Q: The target is a 3-keto-disaccharide hydrolase domain-containing protein from Mucilaginibacter.

Target sequence: MKSKIFISTTILVFLFGSTNAFSQQHVVSYDLSKLLSAHLLSISNREATVLPGHEKNGIMLSAKDDDGVAWINGITFTNGIIELDIRGKNVDQQSFLGVAFHLVDAKTLDAVYFRPFNFLSADSVHRIHMVQYVSHPQYPWFVLRDKFNAQYEKEITSPPDPNQWFHVRIEVQYPQITVFINGRKTPCLSVKQLNDRKSGKLGLWVGNGSGGAFANLKVTFLK

Starting minibinder: MKELNEKIDEAVEWFKKVYEEESERKKRRTGSGEKLTRSEARKLFVKFVDKKIEEFGITEPADEKYFRESLFEKSMKALFPDVKNFDY

Co-folded model of the target and the binder:
Amino acid sequence: MKSKIFISTTILVFLFGSTNAFSQQHVVSYDLSKLLSAHLLSISNREATVLPGHEKNGIMLSAKDDDGVAWINGITFTNGIIELDIRGKNVDQQSFLGVAFHLVDAKTLDAVYFRPFNFLSADSVHRIHMVQYVSHPQYPWFVLRDKFNAQYEKEITSPPDPNQWFHVRIEVQYPQITVFINGRKTPCLSVKQLNDRKSGKLGLWVGNGSGGAFANLKVTFLK
Amino acid sequence: MKELNEKIDEAVEWFKKVYEEESERKKRRTGSGEKLTRSEARKLFVKFVDKKIEEFGITEPADEKYFRESLFEKSMKALFPDVKNFDY
Repeated sequence: MKSKIFISTTILVFLFGSTNAFSQQHVVSYDLSKLLSAHLLSISNREATVLPGHEKNGIMLSAKDDDGVAWINGITFTNGIIELDIRGKNVDQQSFLGVAFHLVDAKTLDAVYFRPFNFLSADSVHRIHMVQYVSHPQYPWFVLRDKFNAQYEKEITSPPDPNQWFHVRIEVQYPQITVFINGRKTPCLSVKQLNDRKSGKLGLWVGNGSGGAFANLKVTFLK
Repeated sequence: MKELNEKIDEAVEWFKKVYEEESERKKRRTGSGEKLTRSEARKLFVKFVDKKIEEFGITEPADEKYFRESLFEKSMKALFPDVKNFDY
């Protein structure tokens, strides 16, 4: 049954120590490979496969022209914390990957994504483009770069290895979006959302000519 | 989609003309023989693209995304054919 509630299959990660002493929280850990095989992801403009050897119980999105997205059926994300592991590659302009949220459809969404091919760049101009926020359709990267130079993208200090997994944590308290990697206390990006979409679908996002690997998705849902 | 692609192709030709006109203004202003750079062309594109979207009556979000991004890609490739990718 495609409409089965899958929350019960992810309760195992509940012990990761989420605390809800201050607010009502609901924490769900998603096994992406199970979501994929149960047909609980809606996939646009990509093909998704389970990672070889069931690595991390994660999935891979293929590379294609234009961006692509895979979102989780049957959930609504408003405010909260999105955590996952992602792995790109150090191949110039072929590794744009991250998270879409407050998503209406494949073309109407907010996203936070990374450009791992810039993590080791010797060019200071390229280094300021490591992590990016976009708001589609009105604010793609080239609009933000011109109208709001360096406000919606940033260099990551001591960036991760572009060919290895790294952990991403995105805190959303509309309109504030704050991004952290690898358990760091200092955010690598802090922006305000560029629209009035306060809730919507949640998924994985990849950019033009790019795919990538995703695993260990954990979402803290706040009202 | 065919109609939207035709609007995009029309807008590419329009933007090429705007680029050439602004490049000639730059040459006269600066006294140099240099046309607009890639960054200056991007700035020019962003300045006018929303007006083109309105002019062509593009209201659906998916069509708007496709139009804005395809027009950007095609226009920049037409002006700077040796550039492999404009996103970096």

A: All structures and binding changes here are computed predictions, unconfirmed by measurement.

Q: What does F72→Y do to the binder?

A: It is predicted to be highly damaging. F72, in helix 3, rests against the target's W141 and F142, and with tyrosine no reliable complex emerges. The contacts don't explain why one hydroxyl costs so much.

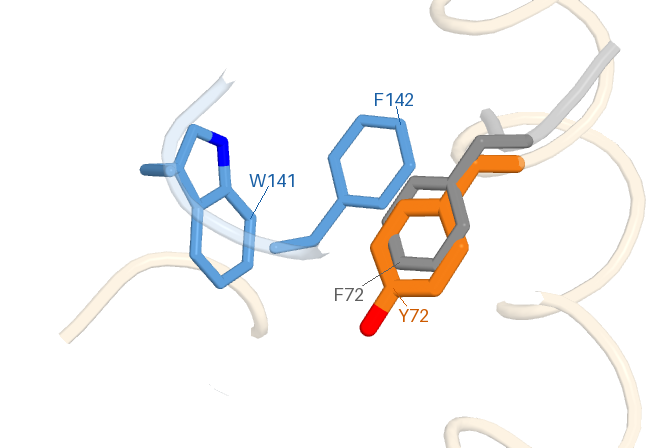
F72→Y beside target W141 and F142, with the old side chain gray, the new one orange and target residues blue. In every panel, a dashed line is a polar contact in that particular model; only those that persist from model to model count as bonds in the text.

Q: What about Y88→D?

A: The mutation is predicted to be advantageous, and this variant becomes the working design. The terminal tyrosine lay against target H126 and H129, its backbone hydrogen-bonded to R145. Aspartate forms a salt bridge with R145, a hydrogen bond to H126 and a backbone bond to N118. A small acid apparently suits this polar patch.

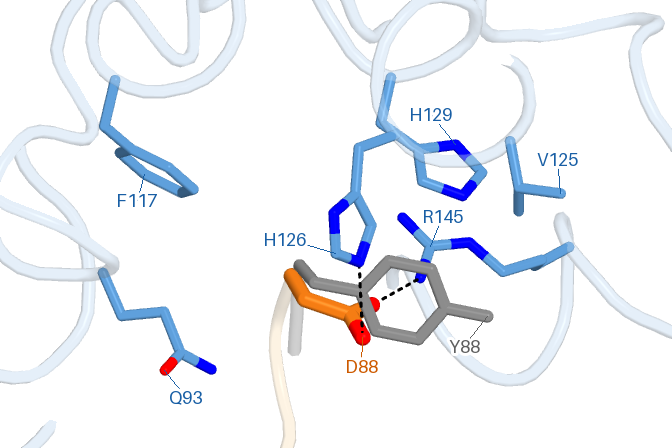
Y88→D near target H126, H129 and R145.

Q: And F56→Y?

A: It is predicted to be tolerated, with essentially no change. Neither ring at this helix 2 position steadily contacts the target. The working design keeps phenylalanine.

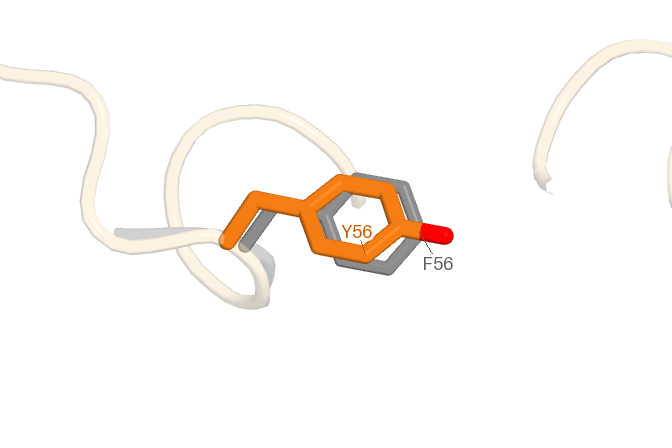
F56→Y, with no target residue close enough to draw.

Q: How does R42→L + E64→L + R68→Q + F72→P fare?

A: Severe damage is predicted, with no dependable binding mode. Binder R42, R68 and F72 all touched target F142, while E64 met P137. Proline may disrupt helix 3 besides removing an aromatic contact, but no mutation is isolated.

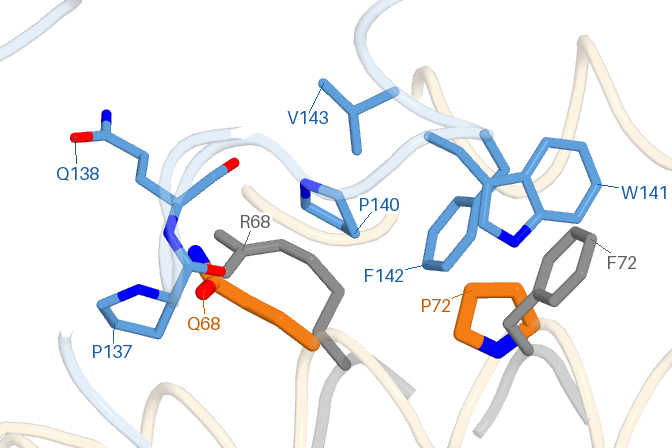
R68→Q and F72→P, laid onto the earlier pose, near target P137, W141 and F142.

Q: What happens with E64→P + K65→R + N85→Q + D88→N?

A: This variant is predicted to be very damaging and has no convincing placement. Binder K65 paired with target D67, and N85 hydrogen-bonded to target Q93. Asparagine at 88 lacks the charge for target R145, and proline could strain helix 3; either might contribute.

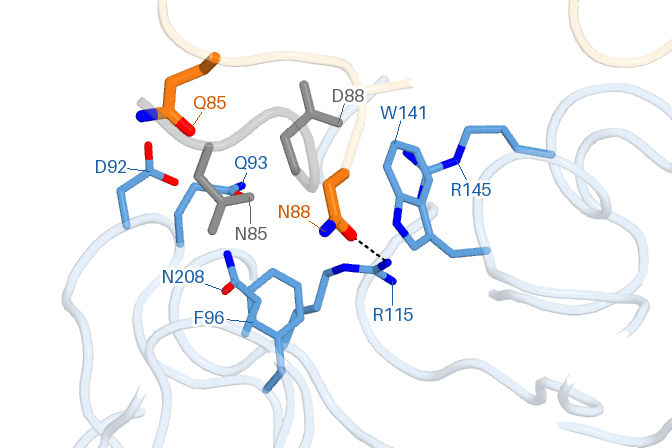
D88→N and N85→Q near target Q93, R115 and R145.

Q: What about R42→K + F45→D + R68→T + D88→N?

A: Together they are predicted to be highly damaging, leaving the pose uncertain. Aspartate replaces a helix 2 ring that touched target F142, threonine may not reach target P137 as R68 did, and position 88 loses its charge. The blame cannot be divided.

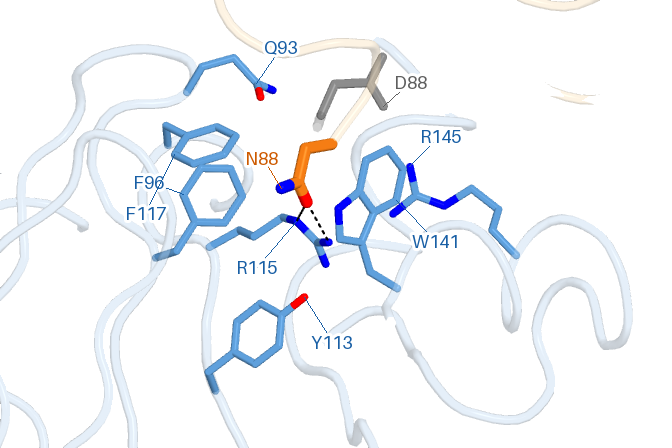
D88→N near target R115, F117 and R145.

Q: And V46→E + R68→Y + F86→A + D88→S?

A: The predicted effect is severely damaging, with no trustworthy complex. Binder V46 nestled among target F142, V143, D146 and K147, where glutamate might fit poorly. R68 and the D88 salt bridge also go, whereas F86 only grazed the target.

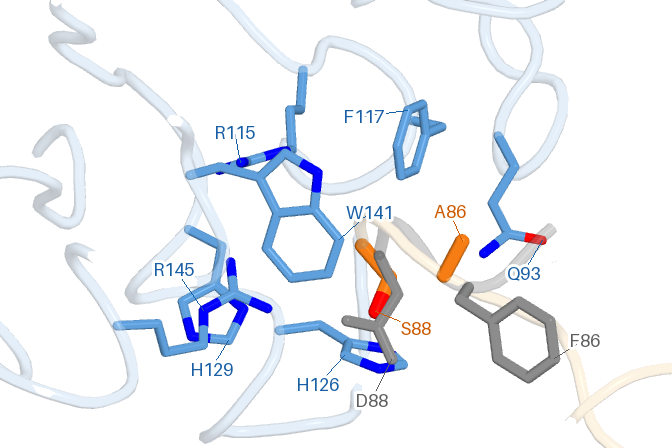
D88→S and F86→A near target Q93, H126 and R145.

Q: What does K43→E + A62→R + K65→I do?

A: It is predicted to be very damaging. The binder shifts: positions 43 and 62 leave target D146 and K107, and position 65 trades its salt bridge with target D67 for contact with Q138 and F142. New salt bridges form elsewhere, but binder R42, F45 and V46 all lose target F142. The altered charges may favor this displacement.

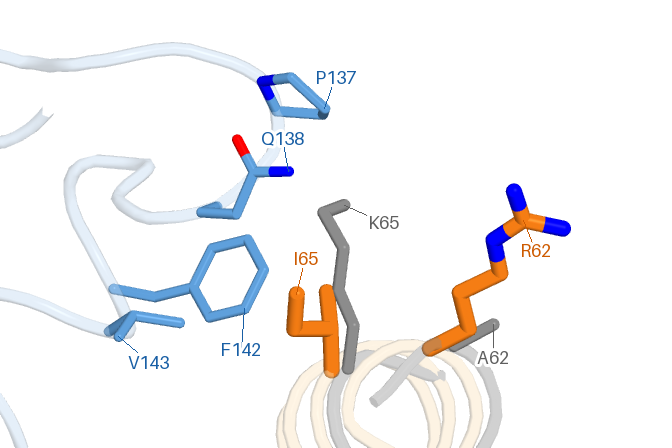
K65→I and A62→R near target Q138 and F142, with the old binder laid onto the new pose.

Q: How about Y66→D + R68→M + F72→Y?

A: This combination is predicted to be advantageous and becomes the working design. Position 66, previously without steady contact, gains a salt bridge to target K107. M68 gives up arginine's hydrogen bond to the target's P137 backbone but keeps nonpolar contact with P140 and F142. Y72 lies against target W141 and F142. Since F72→Y alone was damaging in the starting design, its effect seems to depend on context.

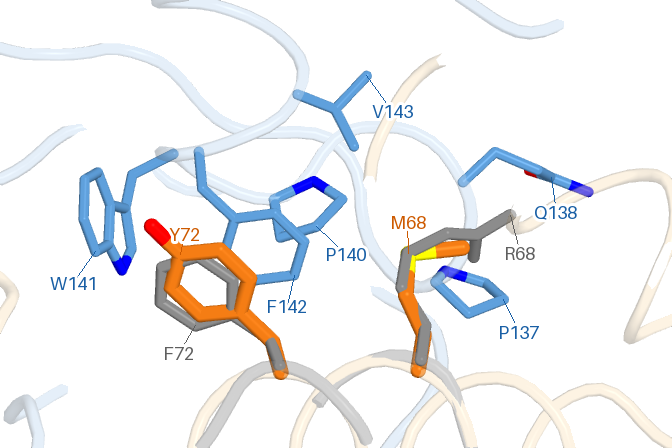
R68→M and F72→Y near target P140, W141 and F142.

Q: What comes of K43→N + M68→W + F86→I + D87→M?

A: Heavy damage is predicted, and no credible pose remains. Binder D87 formed a salt bridge with target R115 and a hydrogen bond to W141, neither of which methionine can readily replace. Tryptophan at 68 might also crowd target P140 and F142.

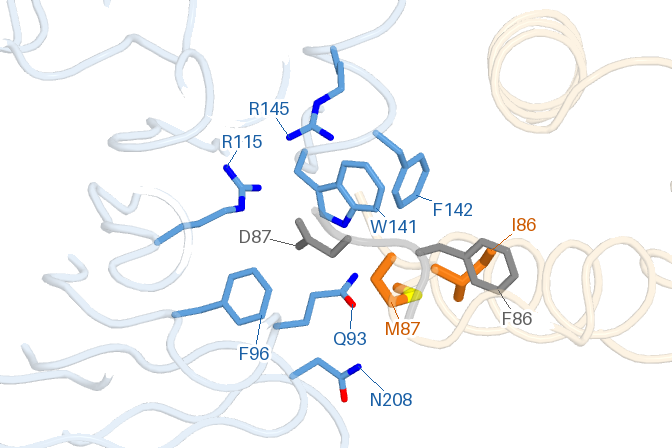
D87→M and F86→I, laid onto the earlier pose, near target F96, R115 and W141.

Q: And E64→K + E69→H + F86→Y + D88→V?

A: The variant is predicted to be damaging. K64 still touches target P137, H69 meets H136 and P140, and Y86 stays peripheral. V88 keeps backbone bonds but loses the salt bridge to target R145, while binder D50 loses its own to K147. Those losses plausibly contribute.

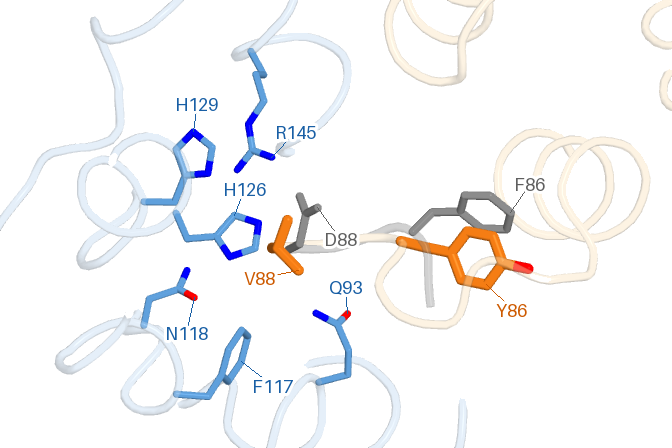
D88→V and F86→Y near target Q93, H126 and R145.

Q: What about K65→Y?

A: On its own, it is predicted to be damaging. Tyrosine keeps contact with target K107, H136 and P137, but the salt bridge to D67 becomes a hydrogen bond, and binder M68 loses target P140. In this setting, the ring apparently fails to compensate.

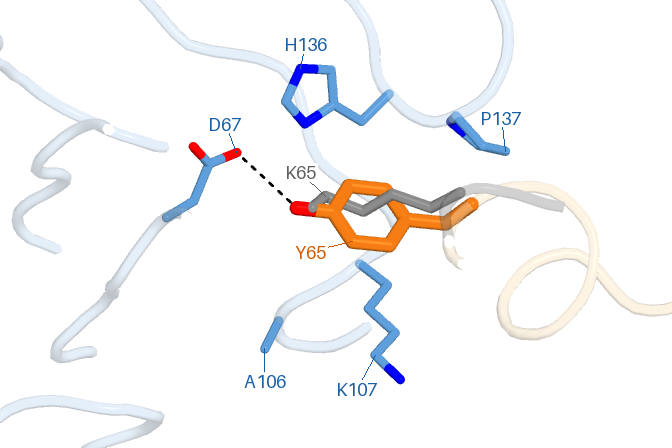
K65→Y near target D67, K107 and H136.

Q: How does N85→Y fare?

A: A strongly damaging effect is predicted. Tyrosine gains a hydrogen bond to target Q94 but loses asparagine's bonds to Q93. Binder D87 and D88 also lose hydrogen bonds to target W141 and N118, suggesting that the bulky ring unsettles the tail.

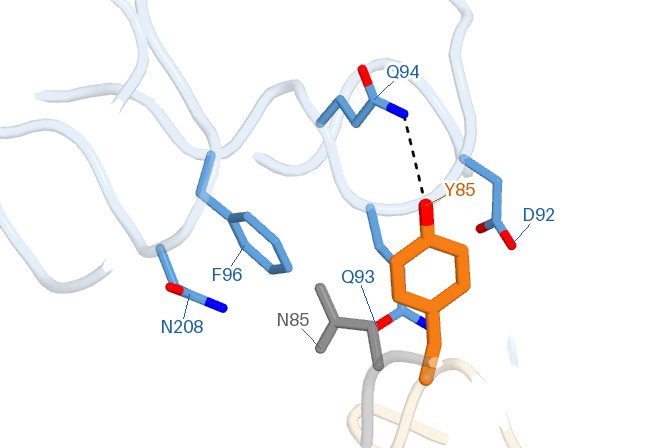
N85→Y near target Q93 and Q94.

Q: What does E64→K + Y72→F + F86→L + D88→Y do?

A: It is predicted to be highly damaging. Positions 64 and 72 keep their partners, and L86 only brushes the target. Y88 spreads over target V125, H126 and H129 without the R145 salt bridge, and binder N85 loses a bond to target Q93. This fits the earlier preference for aspartate at 88, without isolating it.

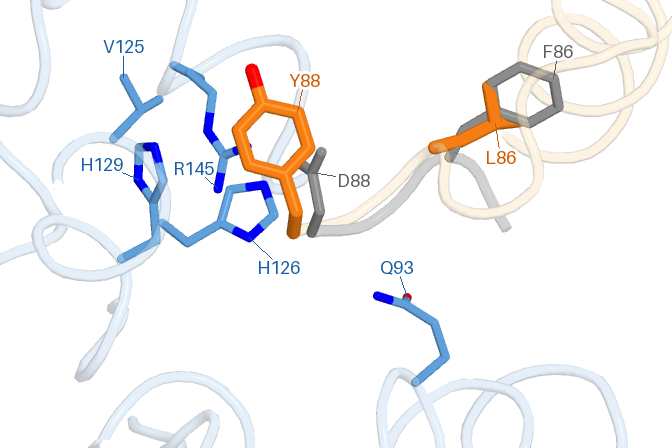
D88→Y and F86→L near target V125, H126 and R145.

Q: And L44→V + E64→L + K65→Y + E69→Q?

A: These mutations are predicted to be advantageous and are carried forward. V44 makes no steady target contact, L64 offers target P137 a nonpolar neighbor, and Y65 hydrogen-bonds to target D67. Q69 removes a negative charge near that same aspartate, and binder N85 gains a bond to target N208. K65→Y was damaging alone, so its companions probably matter, perhaps by easing that repulsion.

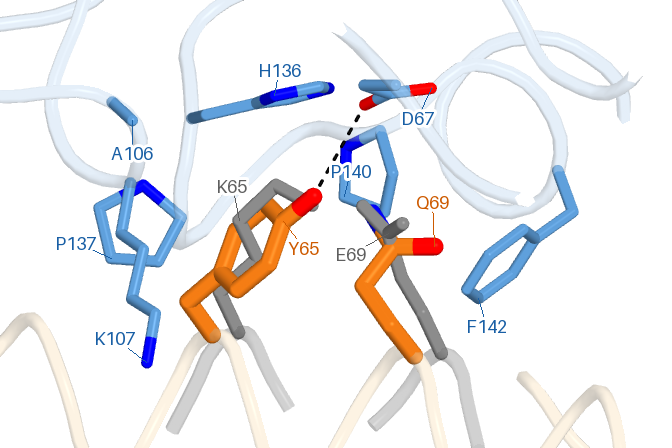
K65→Y and E69→Q near target D67, K107 and H136.

Q: What about D50→W + Y65→S + D87→Y?

A: This set is predicted to be severely damaging. W50 touches target Q138 but forfeits the K147 salt bridge. S65 bonds to the target's K107 backbone instead of D67. Y87 still meets target F96 and W141 but loses the R115 salt bridge. The added rings seem poor substitutes for charge pairs.

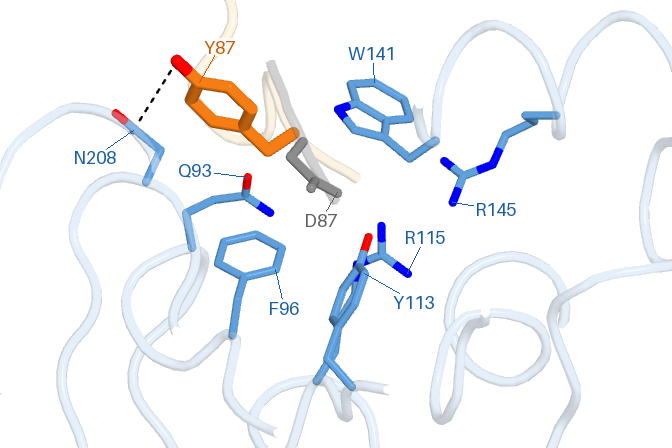
D87→Y near target F96, R115 and W141.

Q: Which design is best overall?

A: The one combining L44→V + E64→L + K65→Y + Y66→D + R68→M + E69→Q + F72→Y + Y88→D. It is predicted to bind far better than the start, with a confidently modelled interface.

Its sequence: MKELNEKIDEAVEWFKKVYEEESERKKRRTGSGEKLTRSEARKVFVKFVDKKIEEFGITEPADLYDFMQSLYEKSMKALFPDVKNFDD

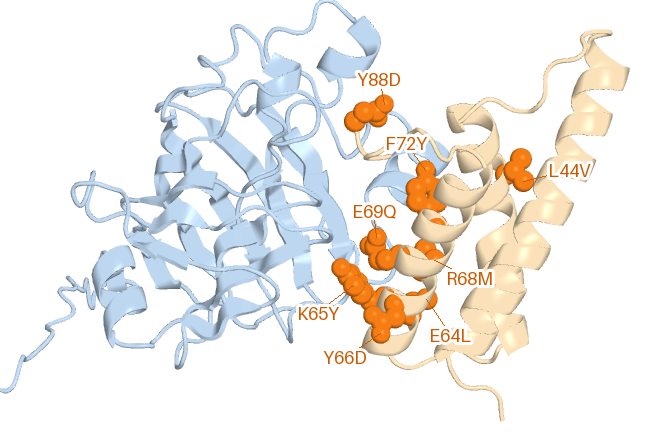
The final complex, with the target pale blue, the binder pale orange and mutated side chains as orange spheres.

Q: What does this target want from a binder?

A: The predictions favor nonpolar or aromatic side chains against target P140 through V143, supplied by binder F45, V46, M68 and Y72, with L64 beside target P137. Around them, they favor acids facing the target's basic residues: binder D50 to K147, D66 to K107, D87 to R115 and D88 to R145. Only D88's benefit is isolated. Binder N85 suits target Q93 as a compact hydrogen-bonding partner, and Y65 is favored near target D67 only alongside other changes, including neutral Q69.

The predictions argue against a bulky ring at 85 and, from combined mutations only, against neutralizing 87 or 88, putting acids at 45 or 46, or placing proline in helix 3.